The target is the plasmid stabilization system protein ParE from an unclassified Parabacteroides, or possibly one domain of it: MARRIVWTQNANLTLKDTLLYFRKRNGNNKYSRQLYDKFNEILLLVAQSPTIGGQTEIDNVRYIIPHPDYMIFYQYDTRKITVLTLWDCRQDPNRLKTKNS

The starting binder is a nanobody of 126 residues: QVQLVESGGGLVQAGGSLRLSCAVSGRDFFILAMGWFRQAPGKEREFVATIIWPIGRALYADSVKGRFTISRDTAKNMVFLQMNSLKIEDTALYYCAVGSSRSGGSLREEDYYDYWGQGTQVTVSS

Backbone model:
């Protein structure tokens, strides 16, 4: 039985803001739909195998990079995946690189 | 409901060191970044350092790289700023700030941060 996917209120608001930004910038929903589908597809994989995400220094918190510009932080237990936040990594060019040089 | 309490400010001679602490309390707030800004008299508040809370990666302003070190204690929800080789121009009111992913912009910009402390004064004398 796959874990259910739950989004916190904060994560939902961040997702909404992200998708609305691209809708307004692009004048249509095409990219926003593609981005959402990519996030959802990877979260379904996480629900089956939560340890595929990278470790953090916070107990039971992991991350995935569903797109080069985004990180998703989540928690998990035996019953669910809880999406804690979606983070846009583009604001700091050094953030997309986990290794120097 | 989120509260930040800074400590560790004071008067120090140039070339000296000082360690600032900040504790965050409050329910059910996911910390993405927690860091420090400073404001000297008559100047705009500026970024000093921040730490990406879940992974421990630090970002620094160019003016403090190599002299200041940010660190955290995730069990106590505390962030620290070790300030070495202090200069007169480091004199400022130092603010602790915490942000989640809801803010737009860069982690280097104050608009990213949702909650702020009252500030702790650091004065560097010659």
């Amino acid at each position: 039985m796959a874990r259910r996917i739950v989004w916190t209120q904060n994560a939902n608001l961040t997702l909404k803001d992200t998708l609305l930004y691209f809708r307004k910038r692009n004048g249509n929903n095409k990219y926003s739909r593609q981005l959402y589908d990519k996030f959802n597809e990877i979260l379904l994989l996480v629900a089956q195998s939560p340890t595929i995400g990278g470790q953090t220094e916070i107990d039971n918190v992991r991350y995935i990079i569903p797109h080069p510009d985004y990180m998703i932080f989540y928690q998990y237990d035996t019953r669910k995946i809880t999406v804690l936040t979606l983070w846009d990594c583009r604001q700091d060019p050094n953030r997309l690189k986990t290794k120097n040089s | 409901q989120v509260q930040l309490v800074e400590s560790g400010g004071g008067l120090v001679q140039a070339g000296g060191s000082l360690r600032l602490s900040c504790a965050v309390s409050g329910r059910d707030f996911f910390i993405l970044a927690m860091g420090w800004f400073r404001q000297a008299p008559g100047k705009e508040r500026e970024f000093v350092a921040t730490i990406i809370w879940p992974i421990g990666r630090a970002l620094y302003a160019d003016s403090v790289k190599g002299r200041f070190t940010i660190s955290r204690d995730t069990a106590k929800n505390m962030v620290f700023l070790q300030m070495n080789s202090l200069k007169i121009e480091d004199t400022a009111l130092y603010y602790c700030a915490v942000g989640s992913s809801r803010s737009g912009g860069s982690l280097r910009e104050e608009d990213y941060y949702d909650y702020w402390g009252q500030g702790t004064q650091v004065t560097v004398s010659s």

The site spans the target's strands around Phe73 and Trp87, a helix bearing Asn10 and Asp17, the loop around Glu57, and the tail from Gln91 onward. Residues are numbered sequentially along each chain, with no antibody scheme. All structures and outcomes here are computed, not measured, with each effect judged by comparing predicted interfaces. Every mutant is built on and compared with the baseline, the best design so far. The first baseline is the starting nanobody, which the prediction cannot place reliably on ParE.

Leu59Met in CDR2 and Ser106His in CDR3 leave predicted binding about the same. The methionine rests against the target's Asp92 and the histidine against its Gln91, but these contacts bring no clear advantage, and the baseline stays.

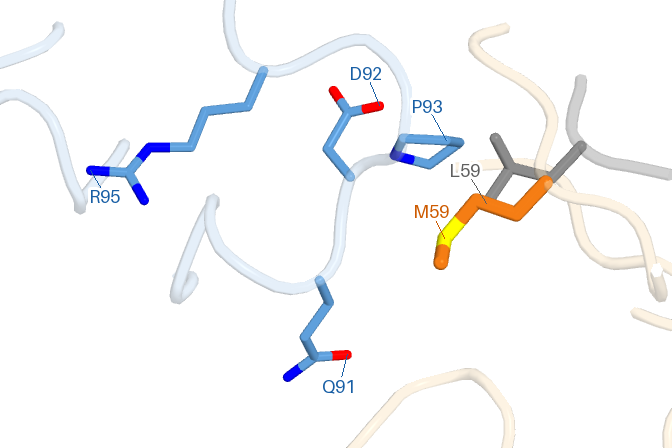
Leu59Met near the target's Gln91, Asp92 and Arg95, with the old side chain gray, the new one orange and target residues blue. Throughout, dashed lines are the polar contacts of just the one model drawn; the description keeps to bonds found in a majority of the models.

Arg57Ile, in CDR2, is predicted to diminish binding. It trades a long, positive side chain for a branched hydrophobic one. Neither version has a dependable pose, so contacts cannot explain the drop.

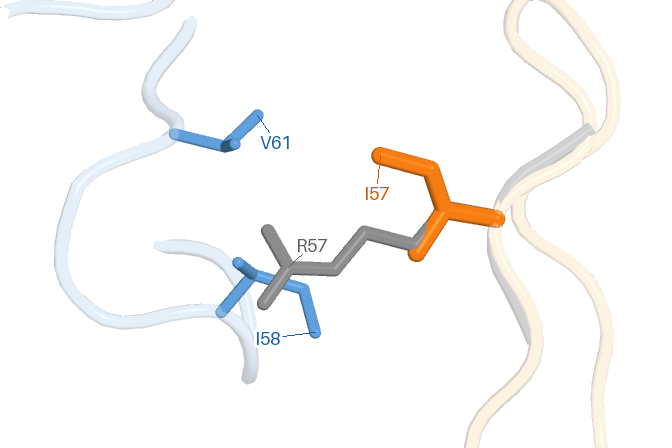
Arg57Ile near the target's Ile58 and Val61, with the old binder laid onto the new pose.

Also in CDR2, Pro54Ala is predicted to diminish binding. Proline restricts the backbone, so alanine may loosen the loop, though with both poses uncertain this is a guess.

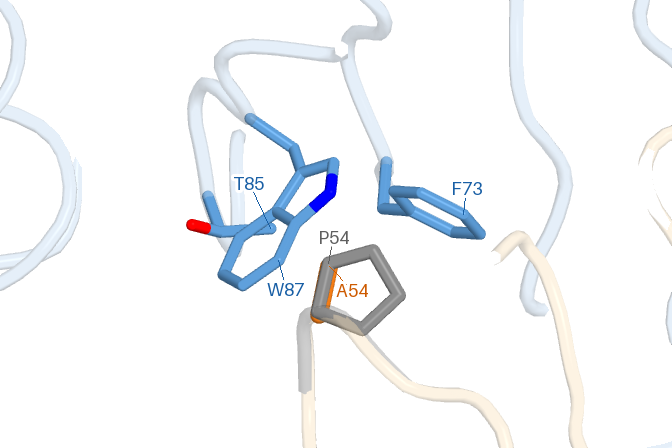
Pro54Ala near the target's Phe73, Thr85 and Trp87, with the old binder overlaid on the new pose.

With Phe30Leu in CDR1, predicted binding diminishes. Leucine remains hydrophobic but lacks the broad, flat ring, which may matter. Again there is no trustworthy pose to inspect.

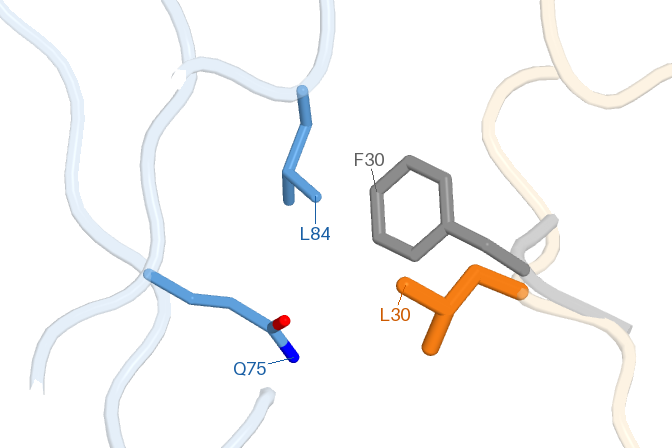
Phe30Leu near the target's Gln75 and Leu84, with the old binder superimposed on the new pose.

Ala58Tyr and Leu59Gln, neighbors in CDR2, are together predicted to boost binding. The nanobody now settles into a defined pose, yet neither new side chain touches the target consistently. The benefit may be indirect, perhaps through loop shape, and cannot be assigned to either swap. This mutant becomes the baseline.

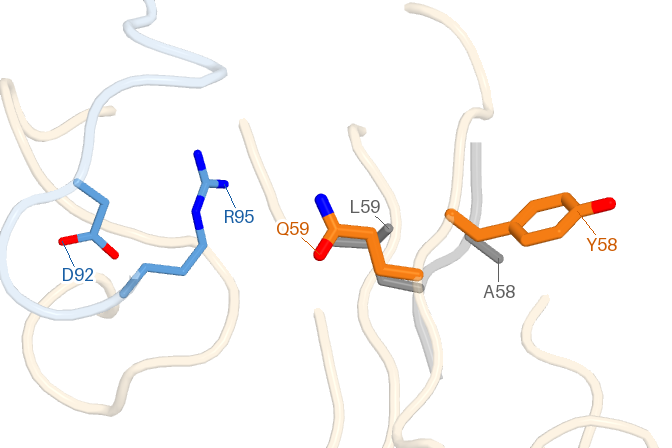
Leu59Gln and Ala58Tyr with the target's Asp92 and Arg95.

Phe30Met in CDR1 with Gly105Lys in CDR3 is predicted to diminish binding sharply. In the baseline, Phe30 lies against the target's Phe73, Leu84 and Thr85, while Gly105 only grazes its Gln91. The mutant has no reliable pose. Losing the ring from that largely hydrophobic patch is a plausible cause, in line with Phe30Leu, but the lysine could contribute.

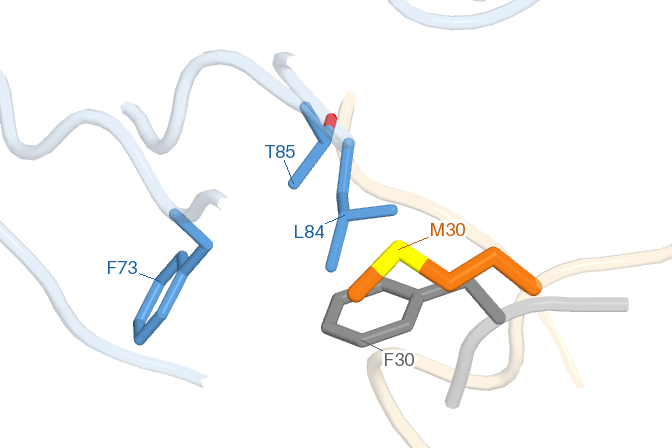
Phe30Met beside the target's Phe73, Leu84 and Thr85.

Combining Ile55Gly in CDR2 with Glu109Asp in CDR3 greatly diminishes predicted binding. Ile55 had nestled against the target's Met71 and Phe73, whereas Glu109 had no lasting partner. Glycine removes that hydrophobic side chain and frees the backbone, making it the likelier, though unproven, reason the pose dissolves.

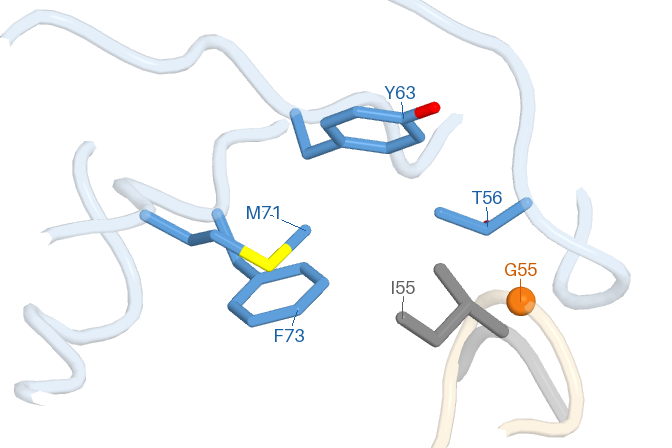
Ile55Gly near the target's Tyr63, Met71 and Phe73, with the mutant laid onto the earlier design's pose.

Ser100Thr and Ser101Gly, both in CDR3, are predicted to boost binding. Position 100 keeps a hydrogen bond to the target's Asn10, now involving the backbone. Position 101 gives up its hydrogen bond to the target's Thr85 and only skims the surface. Elsewhere, the binder's Ile55 leaves the target's Met71, and the binder's Arg102 gains a salt bridge to the target's Asp17. The pair may let the loop seat that arginine better, and both swaps join the baseline.

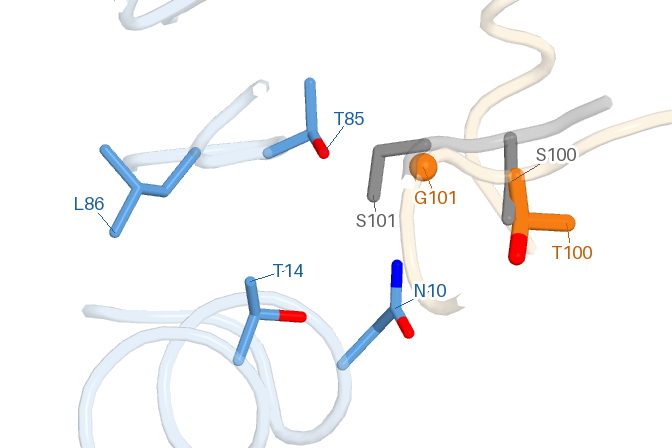
Ser101Gly and Ser100Thr with the target's Asn10, Thr14, Thr85 and Leu86.

A steep fall in predicted binding follows Ile52Arg in CDR2 plus Arg102Met in CDR3. Ile52 had pressed on the target's Trp87, and Arg102 had lain along its Asn10 and Leu13 while pairing with Asp17. The mutant puts a charge at a hydrophobic contact and removes one from a salt bridge. Either could account for the lost pose.

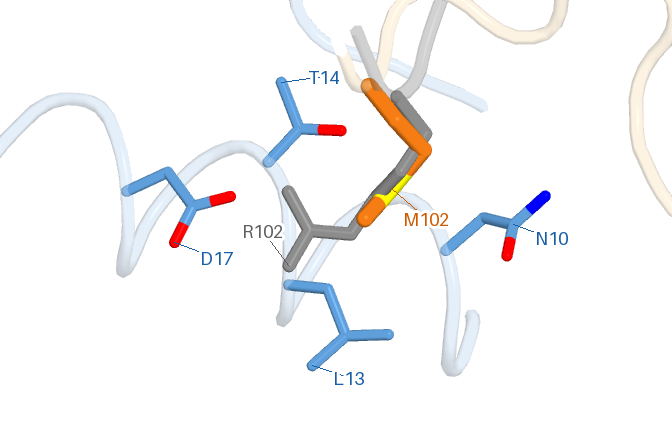
Arg102Met beside the target's Asn10, Leu13, Thr14 and Asp17.

Pro54Ile in CDR2 and Ser106Gly in CDR3 are predicted to diminish binding heavily, leaving no dependable pose. Pro54 had fitted against the target's Thr56 and Phe73, with a backbone-to-backbone hydrogen bond to its Glu57. Ser106 merely brushed the target's Gln91 and Asp92. As with Pro54Ala, the proline's shape and rigidity may be what is missed.

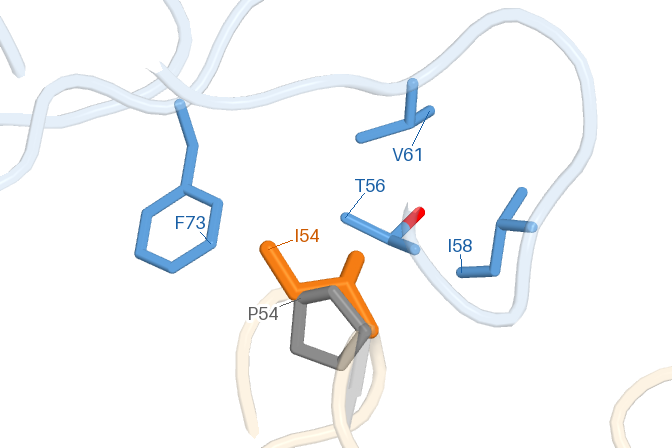
Pro54Ile among the target's Thr56, Ile58, Val61 and Phe73.

Within CDR3, Ser106Thr and Tyr112Gly make little difference to predicted binding. Threonine sits more firmly against the target's Gln91, while glycine gives up the tyrosine's hydrogen bond to its Trp87. That bond seems dispensable, unless the two changes offset each other. Neither is kept.

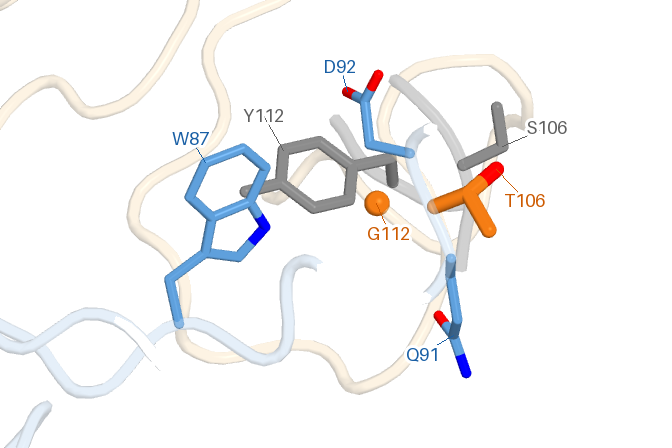
Ser106Thr and Tyr112Gly with the target's Trp87, Gln91 and Asp92.

Ser106Asp alone is predicted to leave binding essentially unchanged. Like serine, aspartate only brushes the target's Gln91, which may be why the added charge is tolerated. The binder's Ile55 moves from the target's Phe73 to its Leu96, with no net gain, and the baseline stands.

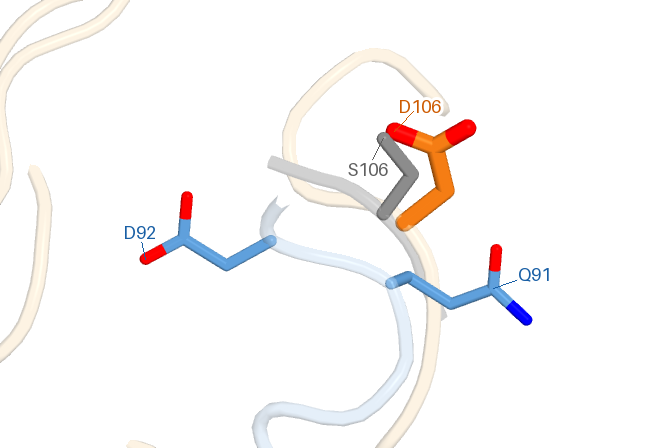
Ser106Asp near the target's Gln91 and Asp92.

Arg57Lys in CDR2 paired with Gly101Leu in CDR3 is predicted to diminish binding severely. Arg57 had only light contact with the target's Arg95, Leu96 and Thr98, and lysine keeps its charge. Gly101 had skimmed the target's Asn10, Thr14, Thr85 and Leu86, where leucine may not fit. Crowding could explain why no clear pose remains, but the swaps are not separated.

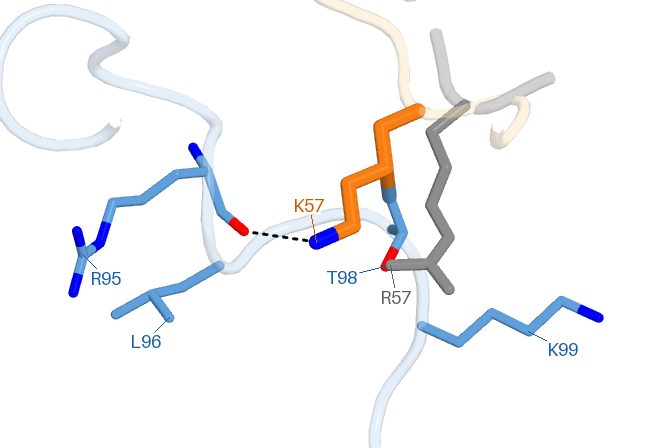
Arg57Lys near the target's Arg95, Leu96, Thr98 and Lys99.

Predicted binding diminishes greatly with Phe30Tyr in CDR1 and Arg102Glu in CDR3, and the pose becomes uncertain. Tyrosine brings a hydroxyl to the patch formed by the target's Phe73, Leu84 and Thr85. Glutamate replaces the salt bridge to the target's Asp17 with a likely repulsion. Both are plausible causes.

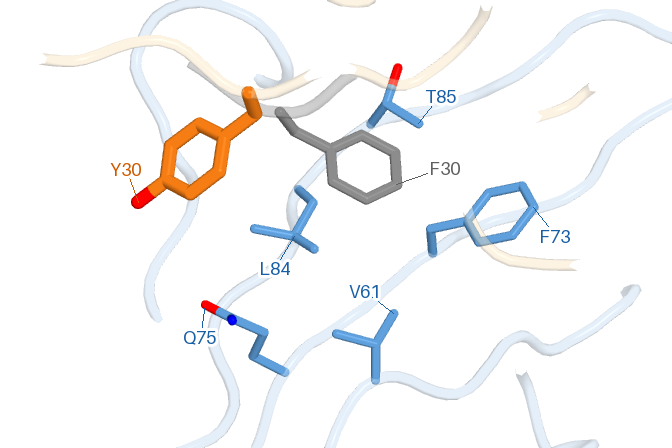
Phe30Tyr among the target's Val61, Phe73, Leu84 and Thr85.

Gln59Leu in CDR2 with Gly105Arg in CDR3 has little effect on predicted binding. Leucine loses the hydrogen bond that Gln59 by now makes to the target's Asp92, and the new arginine, like glycine, hardly reaches its Gln91. The pose shifts: the binder's Arg102 leaves the target's Leu13 and Asp17, while the binder's Trp53 meets the target's Ile58 and its Ser103 hydrogen-bonds to the target's Thr18. Gains and losses appear to balance, and the baseline stays.

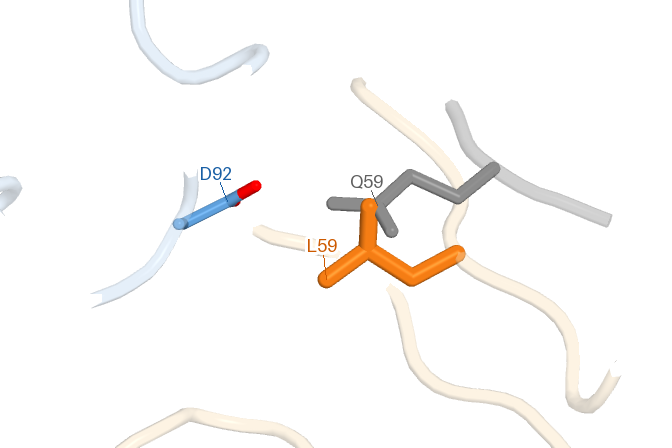
Gln59Leu beside the target's Asp92.

Tyr112Phe, in CDR3, is predicted to boost binding. With the hydroxyl gone, the ring packs against the target's Trp87 instead of hydrogen-bonding to it. Since glycine was tolerated here alongside Ser106Thr, the inference is that the tyrosine added little and nonpolar packing adds more. The gain comes even as the binder's Ile55 leaves the target's Phe73 and its Thr100 loses the bond to the target's Asn10. This is the new baseline.

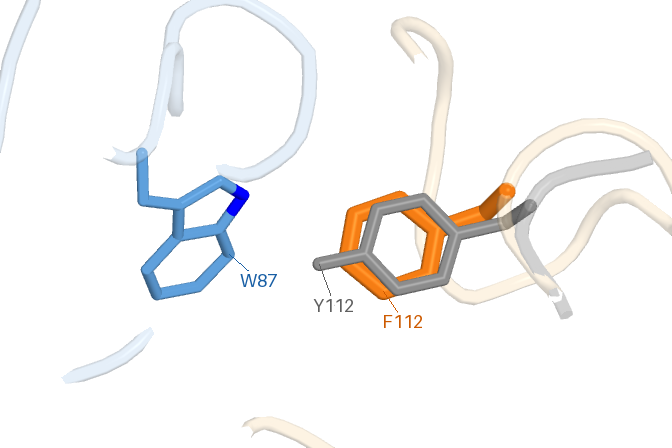
Tyr112Phe beside the target's Trp87.

Leu107Arg, also in CDR3, is predicted to diminish binding sharply. Leucine had packed against the target's Trp87 and Asp92, with a backbone hydrogen bond to the latter. Arginine only grazes the target's Gln91, and the nanobody shifts, bringing framework residues onto the target's Asn94 and Leu96 while Phe30, Ile52 and Ile55 lose contacts. The spot seems to need a compact hydrophobic group, despite the nearby acid.

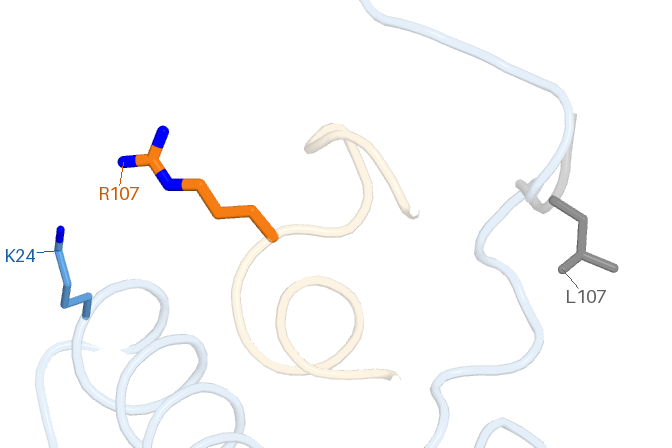
Leu107Arg with the target's Lys24, the old binder laid onto the new pose.

Ser106Gly, this time alone, leaves predicted binding about level and is not kept. Glycine touches the target's Gln91 and Asp92 as lightly as serine does, and the binder's Ile55 returns to the target's Phe73. This points to Pro54Ile as the main problem in the earlier pairing, although the baseline has since changed.

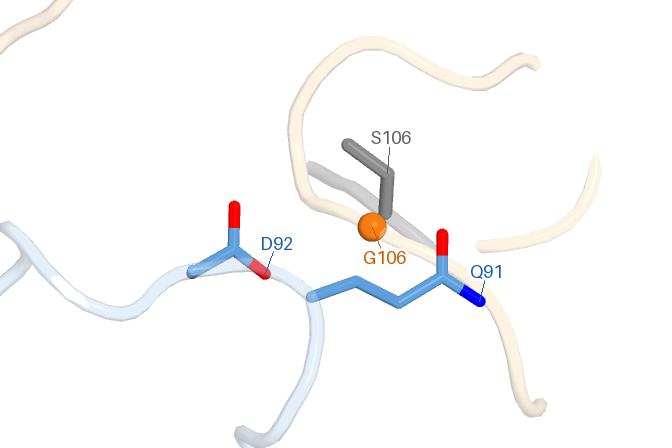
Ser106Gly near the target's Gln91 and Asp92.

For Arg57Ser in CDR2, predicted binding holds roughly steady, and so does the baseline. Arginine had leaned on the target's Lys99, and serine instead hydrogen-bonds to the backbone of its Arg95. The binder's Ile55 trades the target's Thr56 and Tyr63 for Phe73. A positive charge therefore seems unnecessary at position 57, though the earlier isoleucine result suggests that not every replacement suits it.

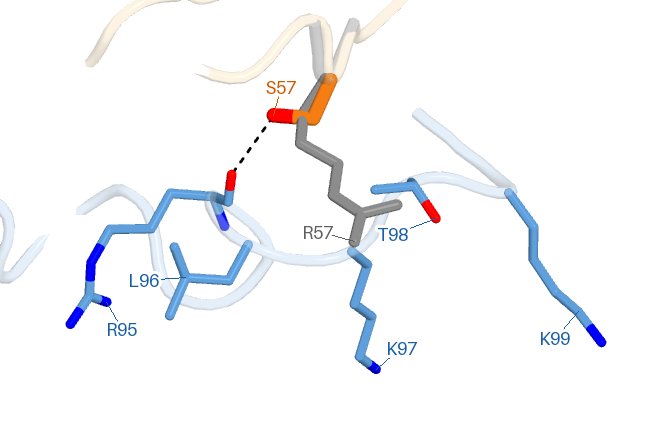
Arg57Ser along the target's Arg95 through Lys99.

The best design carries Ala58Tyr, Leu59Gln, Ser100Thr, Ser101Gly and Tyr112Phe. It has a confidently modelled interface and is predicted to bind far better than the start: QVQLVESGGGLVQAGGSLRLSCAVSGRDFFILAMGWFRQAPGKEREFVATIIWPIGRYQYADSVKGRFTISRDTAKNMVFLQMNSLKIEDTALYYCAVGTGRSGGSLREEDFYDYWGQGTQVTVSS

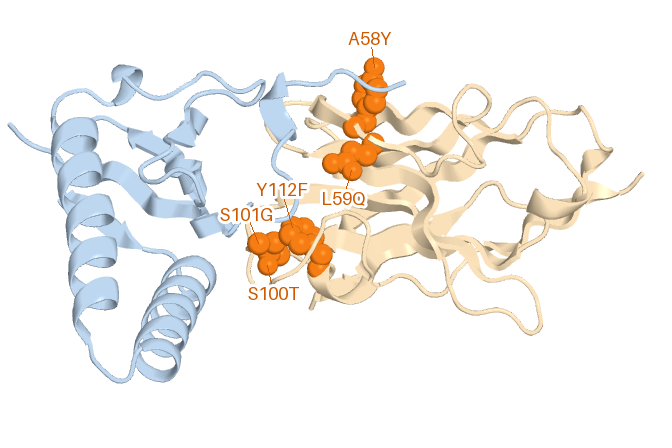
The whole final complex, with the target pale blue, the binder pale orange and side chains that differ from the start as orange spheres.

Against ParE, the predictions favor hydrophobic cover for the target's Trp87 and Phe73. The binder's Leu32, Ile52, Leu107 and Phe112 gather on the tryptophan, with single swaps supporting leucine over arginine at 107 and phenylalanine over tyrosine at 112. Around the target's Phe73, they favor phenylalanine at binder position 30 and proline at 54, with Ile55 alongside on the target's Thr56 and Tyr63.

Polar contacts complete the modelled interface. The binder's Arg102 pairs with the target's Asp17, and its framework Arg72 with the target's Glu57. Backbone hydrogen bonds link the binder's Pro54, Thr100 and Leu107 to the target's Glu57, Thr85 and Asp92, respectively. The binder's Tyr58, initially without a partner, ends up against the target's Asn100 and Ser101.

Binder position 106 tolerates varied side chains, and 57 accepts serine, with no predicted gain from either. The predictions argue against a charge at 107 and against replacing Phe30 or Pro54. On the weaker evidence of paired swaps, they also discourage a charge at 52, glycine at 55, bulk at 101 and removing the arginine at 102.